Biochemist: The target is a bacterial PilZ domain-containing protein: MGNGEQDSRQLERRRAARFPCRLDLEMEWGSAVLRGRIRDLSANGAFIELPDPLWIGAGFTARLELGGPVQIDCFVRRVEPGRGMGVSVNVARPENRERFQELVERLSQVVPPGAK

The starting design is a 69-residue minibinder: QEIDFKSKDIKDQLRFYKEMYEELLEYLEKGIKEPEEDDEEGYGYYTKEQAYRKLERIKRRILELARLI

Co-folded model of the target and the binder:
């Protein structure tokens, strides 16, 4: 009975490369739209800066301004109180998925992944 | 620690905090009653104390906003 999710090496291999960035976003949670900022981004995740983050499992949609809105679906995977939250990113619509992938590709060409 | 709302309408912000309060309460009730409490996976989420402090902050925000209406 292995604890596959406890293998830190496997977790690292499954994570996409992260690229530092400073991207404003709007988060839609409940009846409100909130403003936030992405500190780093990958093909399937982001870290969003805010002082009072949500909680693990909270879901919301967000919009990135990339020469037009790019909608992403987010779920909170970890919380760093006072700093922000790490979220998984799923892009359901193909047109948004392509634009999101283009963003990550552009970041990878300008800003190399972290030195880990 | 302030949420940066797009809407500056106090009634919209109040509605949001009431929604957040209810959802966090529901989260705590369901999580506490989960039959599979695996403490080894306790990374990256609020402790019970932290979650109740967050509920108190939200309630305080609700009261503050209600006074502005």

Where does it sit?

Structural biologist: On the target's strands and loops around Trp29 to Arg35, Pro51 to Trp55, and Val79. All structures and binding outcomes here are computed, not measured.

Biochemist: The first candidate changes the binder with K8G, R15K and Y46V. Lys8 lies near the target's like-charged Arg35, Arg15 grazes its Ser31, and Tyr46 rests on its Trp55 and Val79. What happens to binding?

Structural biologist: It's predicted to fall sharply, and no reliable pose emerges. Losing the aromatic ring may leave a gap, but the three changes can't be separated. We keep the starting design.

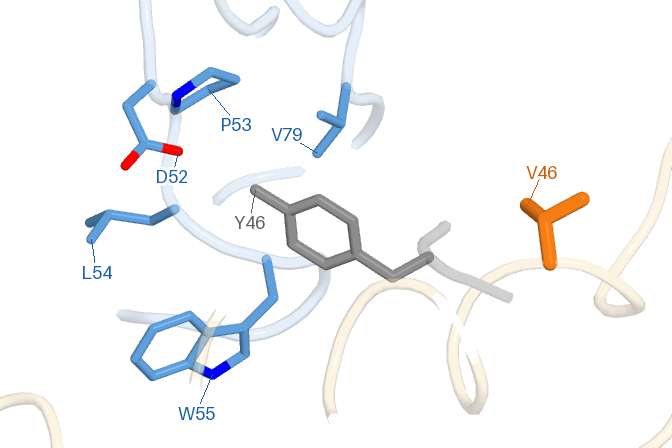
Y46V overlaid on the earlier pose near target Trp55 and Val79, with the old side chain gray, the new orange and target residues blue. The close-ups each come from a single predicted structure, whose polar contacts are dashed; a bond that most other predictions lack is treated as absent in the text.

Biochemist: Take D4I, F5W and E23S. Asp4 makes a salt bridge and backbone hydrogen bond with target Arg35, Phe5 touches target Ala32 and Leu34, and Glu23 lies against target Trp29. How well does this bind?

Structural biologist: Less well, by the prediction. Its placement is uncertain, so contacts can't tell us why. The starting design stays.

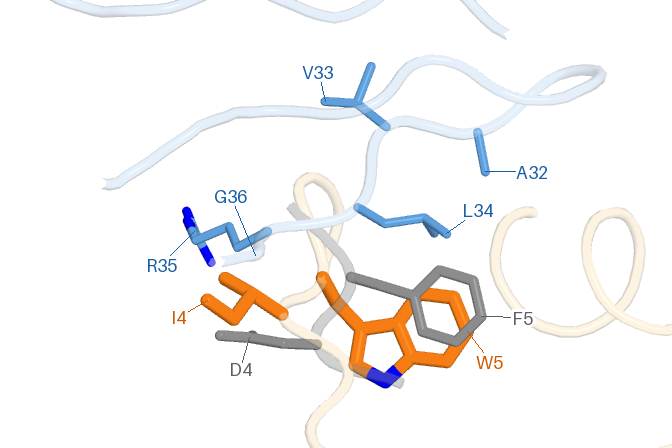
D4I and F5W overlaid on the earlier pose near target Ala32, Leu34 and Arg35.

Biochemist: What's the verdict on D4R, F16N and E23S? Phe16, in the first helix, sits against target Trp29, Ala32 and Leu34.

Structural biologist: Favorable: stronger predicted binding, making this the best design so far. The pose shifts. Arg4 bonds backbone to backbone with target Val33, Asn16 hydrogen-bonds to the backbone of target Trp29 and Ser31, and Ser23 touches both target tryptophans, hydrogen-bonding to Trp55. Binder Lys6 trades target Glu26 for Glu28 and moves its backbone bond from Val33 to Ser31, which also gains a bond from binder Asp12. Small polar groups may suit this exposed backbone, though credit belongs to the whole set.

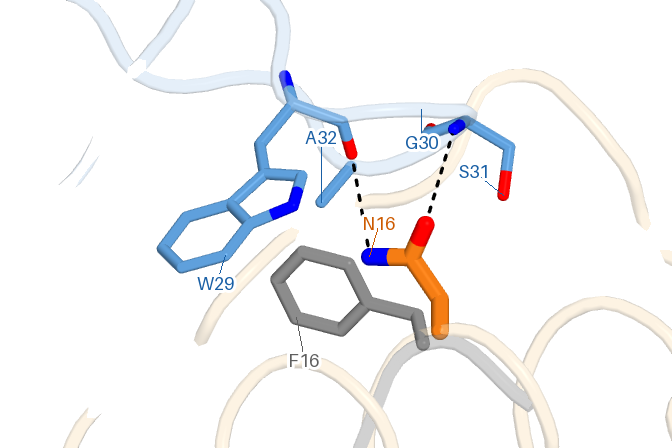
F16N near target Trp29 and Ser31, with the old binder overlaid on the new pose.

Biochemist: In the second helix, Lys54 forms a salt bridge with target Asp52, bonds to the Pro53 backbone and leans on Trp55. Is K54R worth synthesizing if I go by predicted affinity?

Structural biologist: No, it's predicted to bind far worse, with no dependable pose. The charge is unchanged, so I suspect arginine's broad, flat tip can't fit where lysine's compact amine does.

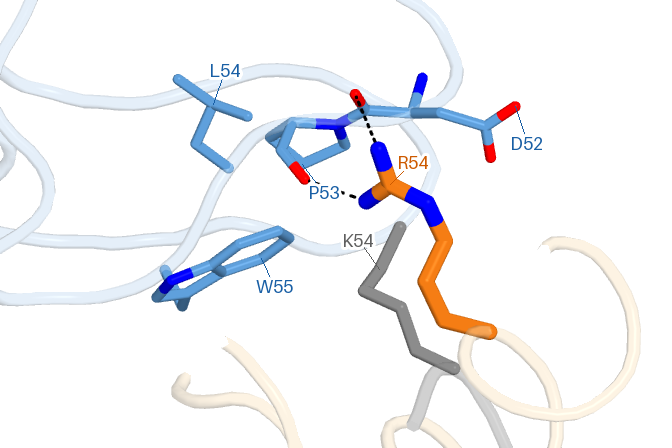
K54R beside target Asp52, Pro53 and Trp55.

Biochemist: Asn16 holds the target backbone, Glu19 brushes target Trp29, and Tyr43 contacts target Glu80. If I introduce N16H, E19R and Y43L, does binding go down?

Structural biologist: Yes, it's predicted to drop. His16 touches target Trp29 and Ala32 without the backbone bonds, Arg19 finds no stable partner, and Leu43 only skims target Val79. Binder Asp12 and Lys54 also lose hydrogen bonds. The thinner polar network may be responsible.

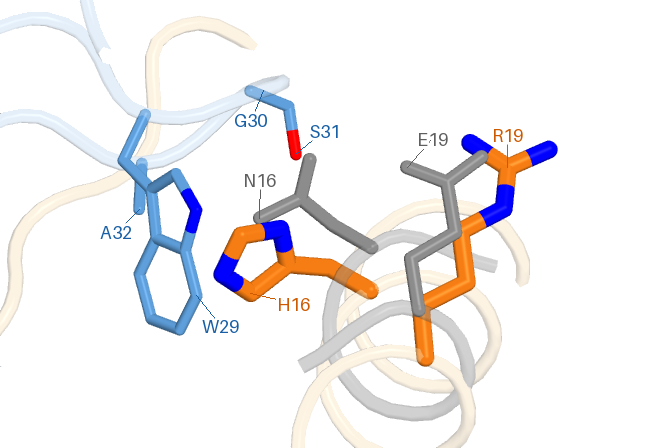
N16H and E19R near target Trp29, Ser31 and Ala32.

Biochemist: Consider R4E, N16F and Y43F, where Arg4 has that backbone bond to target Val33. Is this predicted to bind more tightly than the best design so far?

Structural biologist: No, it's expected to bind much less tightly, and no convincing pose appears. Phenylalanine can't reproduce Asn16's side-chain hydrogen bonds, which is one possible cause.

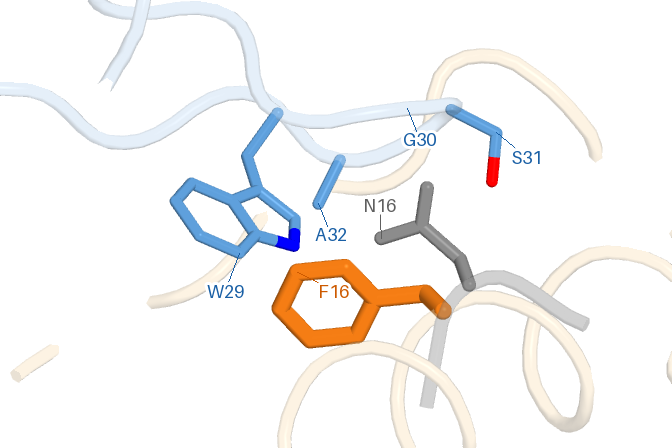
N16F near target Trp29 and Ser31.

Biochemist: Tyr27, on the first helix, lies against target Trp55 and Ile56. What does Y27M do to binding?

Structural biologist: Computed binding goes down. Methionine keeps the Trp55 contact but loses Ile56. It also lacks tyrosine's hydroxyl, so packing may not be the whole explanation.

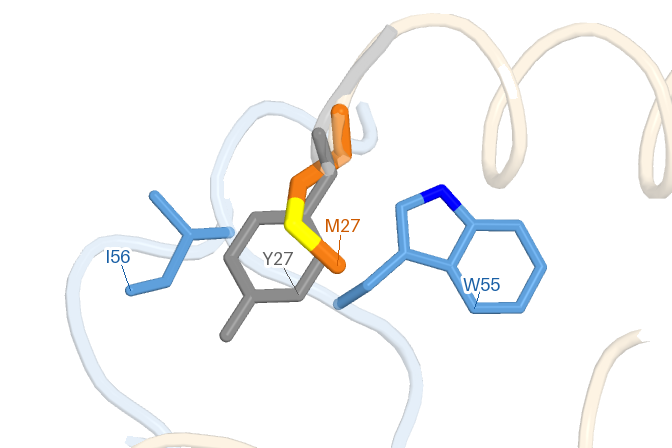
Y27M beside target Trp55 and Ile56.

Biochemist: Gln50, in the second helix, just reaches target Pro81. After Q50N, how well does the binder hold?

Structural biologist: It's expected to hold less well. Asn50 still grazes Pro81, but binder Gly44 and Tyr45 lose their backbone bonds to target Val79, and Tyr46 its bond to target Pro53. Glutamine's extra length may help position that binder loop.

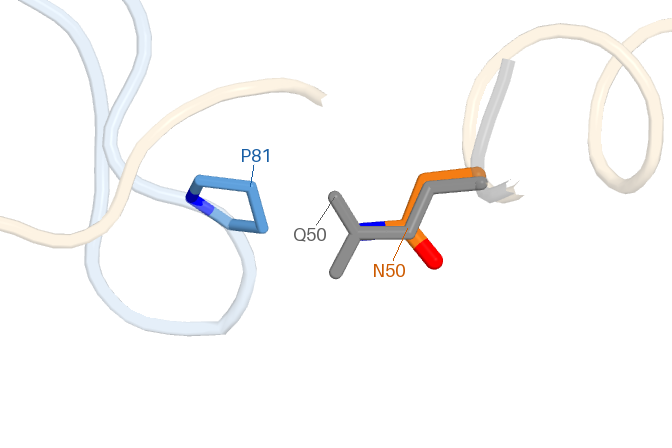
Q50N beside target Pro81.

Biochemist: Met20 and Ser23 both touch target Trp29 and Trp55, and Lys54 pairs with target Asp52. Your verdict on M20F, S23E and K54R?

Structural biologist: Unfavorable: far weaker predicted binding, without a trustworthy pose. K54R alone does that too, so we learn little about the other two changes.

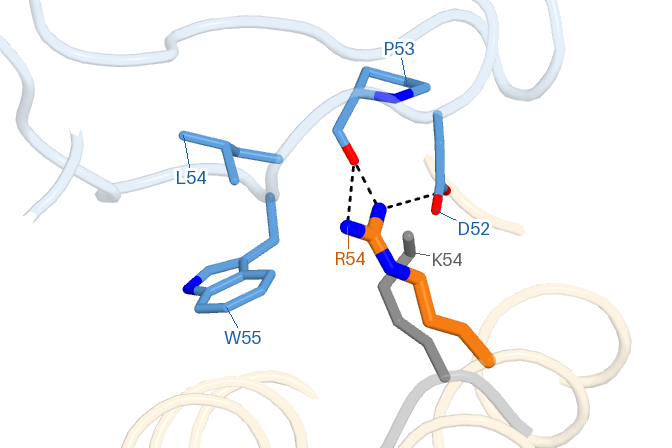
K54R near target Asp52, Pro53 and Trp55.

Biochemist: Glu19 makes only glancing contact with target Trp29. Would E19K be worth making?

Structural biologist: No, it's predicted to bind worse. Lysine grazes Trp29 just as lightly, so the contacts don't explain it.

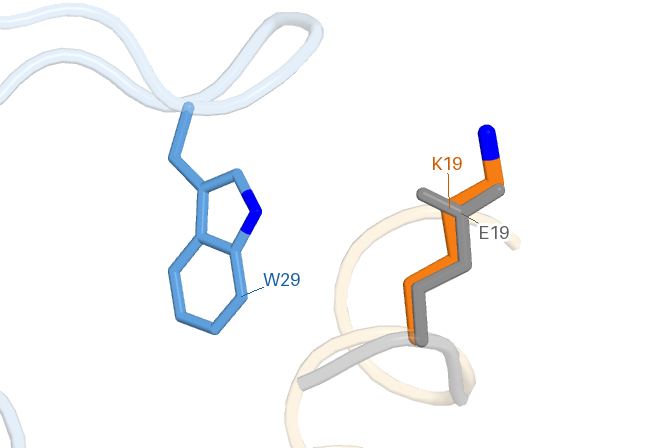
E19K beside target Trp29.

Biochemist: Gly44, in a loop, bonds through its backbone to target Val79. Does G44Y lower binding?

Structural biologist: No, predicted binding goes up, and this becomes the best design so far. Tyr44 keeps the backbone bond and lies against target Arg78. The gain plausibly comes from covering surface that glycine leaves bare.

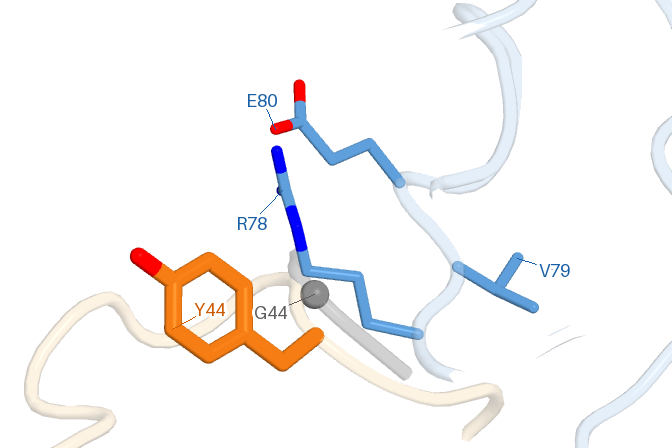
G44Y beside target Arg78, Val79 and Glu80.

Biochemist: Back to Tyr27, on target Trp55 and Ile56. Is Y27F expected to bind more tightly?

Structural biologist: No, less tightly in the model. Phenylalanine touches both residues, so packing doesn't account for it. The missing hydroxyl may matter, although Tyr27 shows no hydrogen bond to the target.

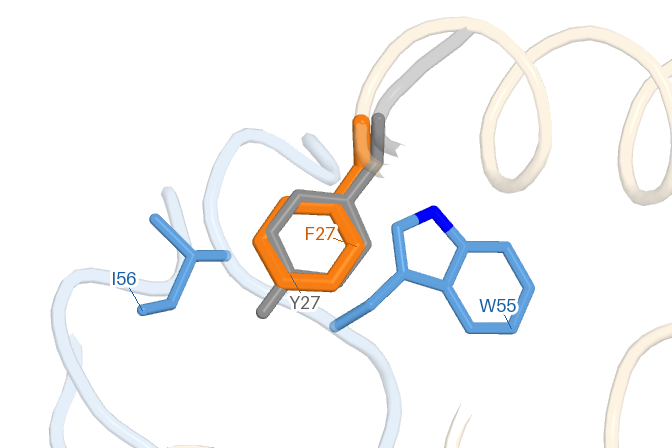
Y27F beside target Trp55 and Ile56.

Biochemist: Arg4 bonds to target Val33 and sits near the like-charged Arg35, while binder Lys8 and Glu34 have no lasting target contacts. What happens with R4Y, K8G and E34K?

Structural biologist: Modelled binding drops steeply, leaving no credible pose. K8G appears in an earlier large loss too. Glycine might loosen the binder's loop, but it's never tested alone.

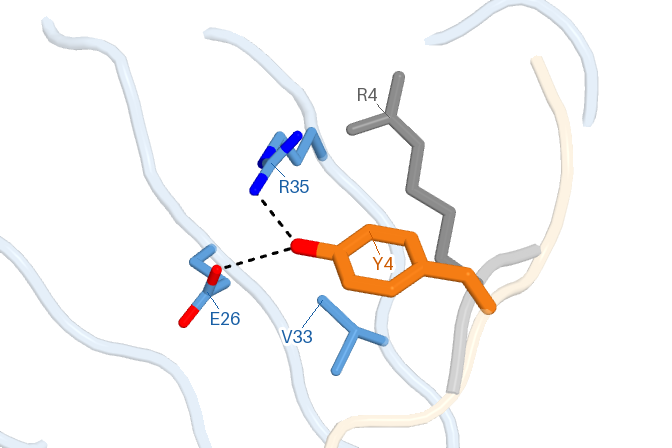
R4Y near target Glu26, Val33 and Arg35.

Biochemist: Tyr43 now skims target Val79, Glu80 and Pro81, while Lys54 and Arg57 both pair with target Asp52. How is binding after Y43H, K54H and R57V?

Structural biologist: It's predicted to be much weaker, and the model can't place the binder reliably. Valine is uncharged and histidine mostly so, which would leave Asp52 without either salt bridge.

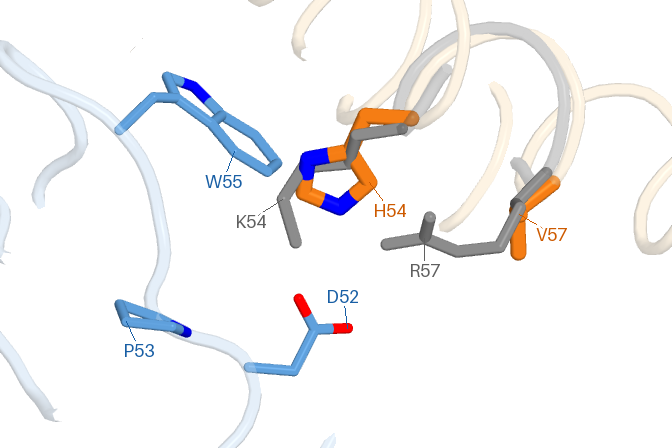
K54H and R57V overlaid on the earlier pose near target Asp52, Pro53 and Trp55.

Biochemist: What's the verdict on R4E, N16F and Y44V? Arg4 and Asn16 bond to the target backbone, and Tyr44 touches target Arg78 and bonds to Val79.

Structural biologist: Unfavorable: much weaker predicted binding, with the pose unresolved. R4E and N16F now share two large losses, which casts suspicion on that pair without singling out either.

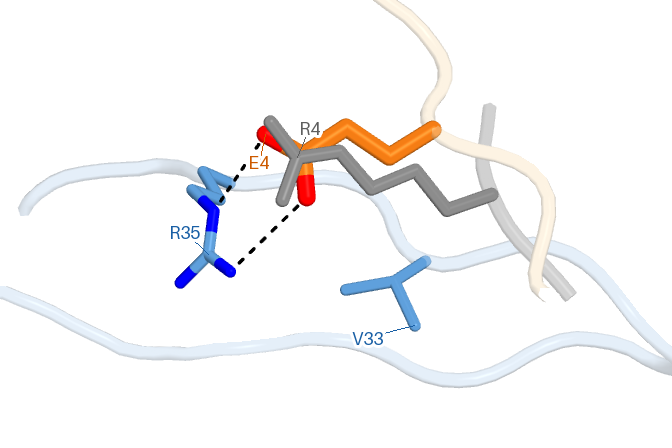
R4E near target Val33 and Arg35.

Biochemist: Tyr27 rests on target Trp55 and Ile56, and Tyr44 and Tyr45 both bond to the backbone of target Val79. Is a candidate with Y27S, Y44V and Y45N worth synthesizing?

Structural biologist: Yes, it's predicted to bind better, and it's now the best design so far. Ser27 hydrogen-bonds to the backbone of target Ile56. Val44 contacts target Val79 and Glu80, Asn45 contacts Ile56, and both keep their backbone bonds, though binder Ile3 leaves target Leu34. Smaller side chains may let this region nestle closer, but no single change can claim the gain.

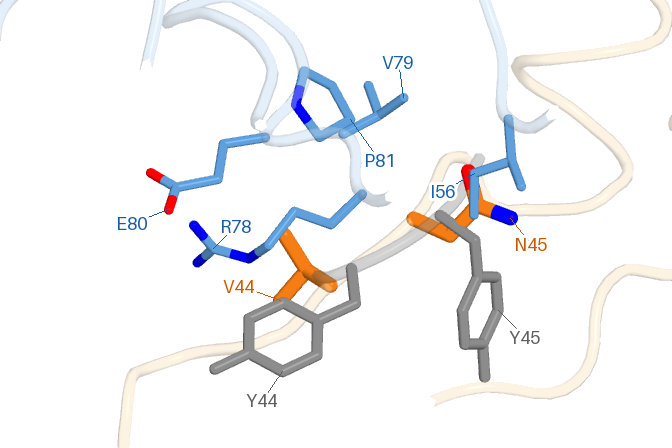
Y44V and Y45N near target Ile56, Val79 and Glu80.

Biochemist: With Ser27 bonded to target Ile56, does S27F make binding go down?

Structural biologist: Yes, a drop is predicted. Phe27 lies on target Trp55 and Ile56 but loses the hydrogen bond. Binder Asn45 also loses its bond to target Val79, Val44 leaves Glu80, and Ile58 leaves Trp55. A purely hydrophobic side chain seems a poor match here, as with Y27M and Y27F.

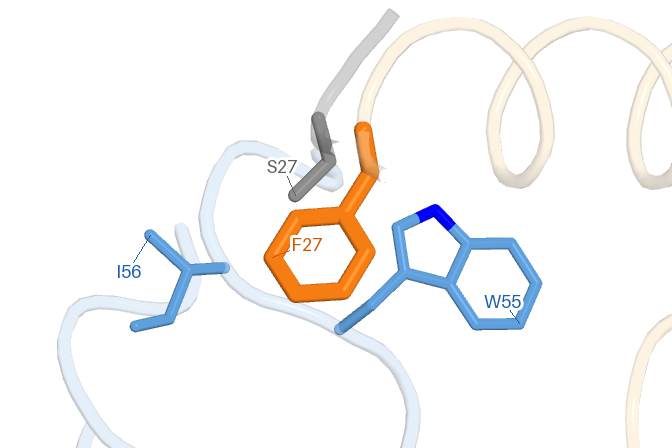
S27F beside target Trp55 and Ile56.

Biochemist: Which design is best overall?

Structural biologist: The one carrying D4R, F16N, E23S, Y27S, G44V and Y45N. It's predicted to bind far better than the start, with a confidently modelled interface: QEIRFKSKDIKDQLRNYKEMYESLLESLEKGIKEPEEDDEEGYVNYTKEQAYRKLERIKRRILELARLI

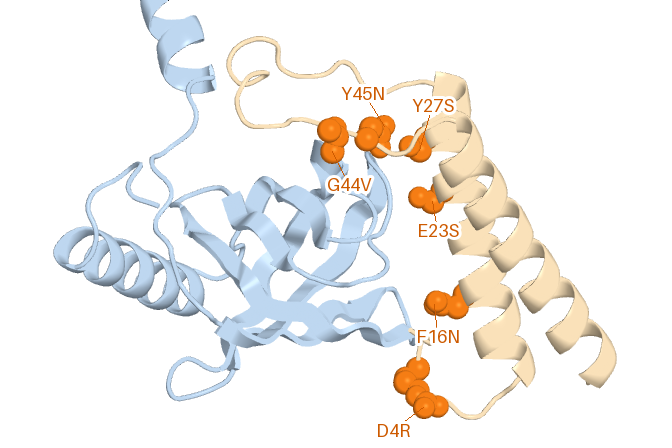
The final complex, target pale blue and binder pale orange, with side chains that differ from the start as orange spheres.

Biochemist: So what does this target want from a binder?

Structural biologist: The predictions favor hydrophobic cover for target Trp55, from binder Met20, Leu24, Tyr46 and Ile58, with Met20 also reaching Trp29. Around that, they favor small hydrogen-bonding side chains: Asn16 for the backbone of target Trp29 and Ser31, Ser23 for Trp55, and Ser27 for the Ile56 backbone, though each arrives alongside other changes.

They also favor positive partners for the target's acids: Lys54 and Arg57 for Asp52, and Lys6 for Glu28. Backbone pairing secures both ends of the site, binder positions 4 and 6 with target Val33 and Ser31, and 44 and 45 with Val79. Position 44 seems to benefit from a side chain that covers nearby surface.

The single changes predicted to weaken binding are arginine at 54, methionine or phenylalanine at 27, asparagine at 50 and lysine at 19. I'd also be wary of K8G, and of R4E with N16F, though that evidence comes only from combinations.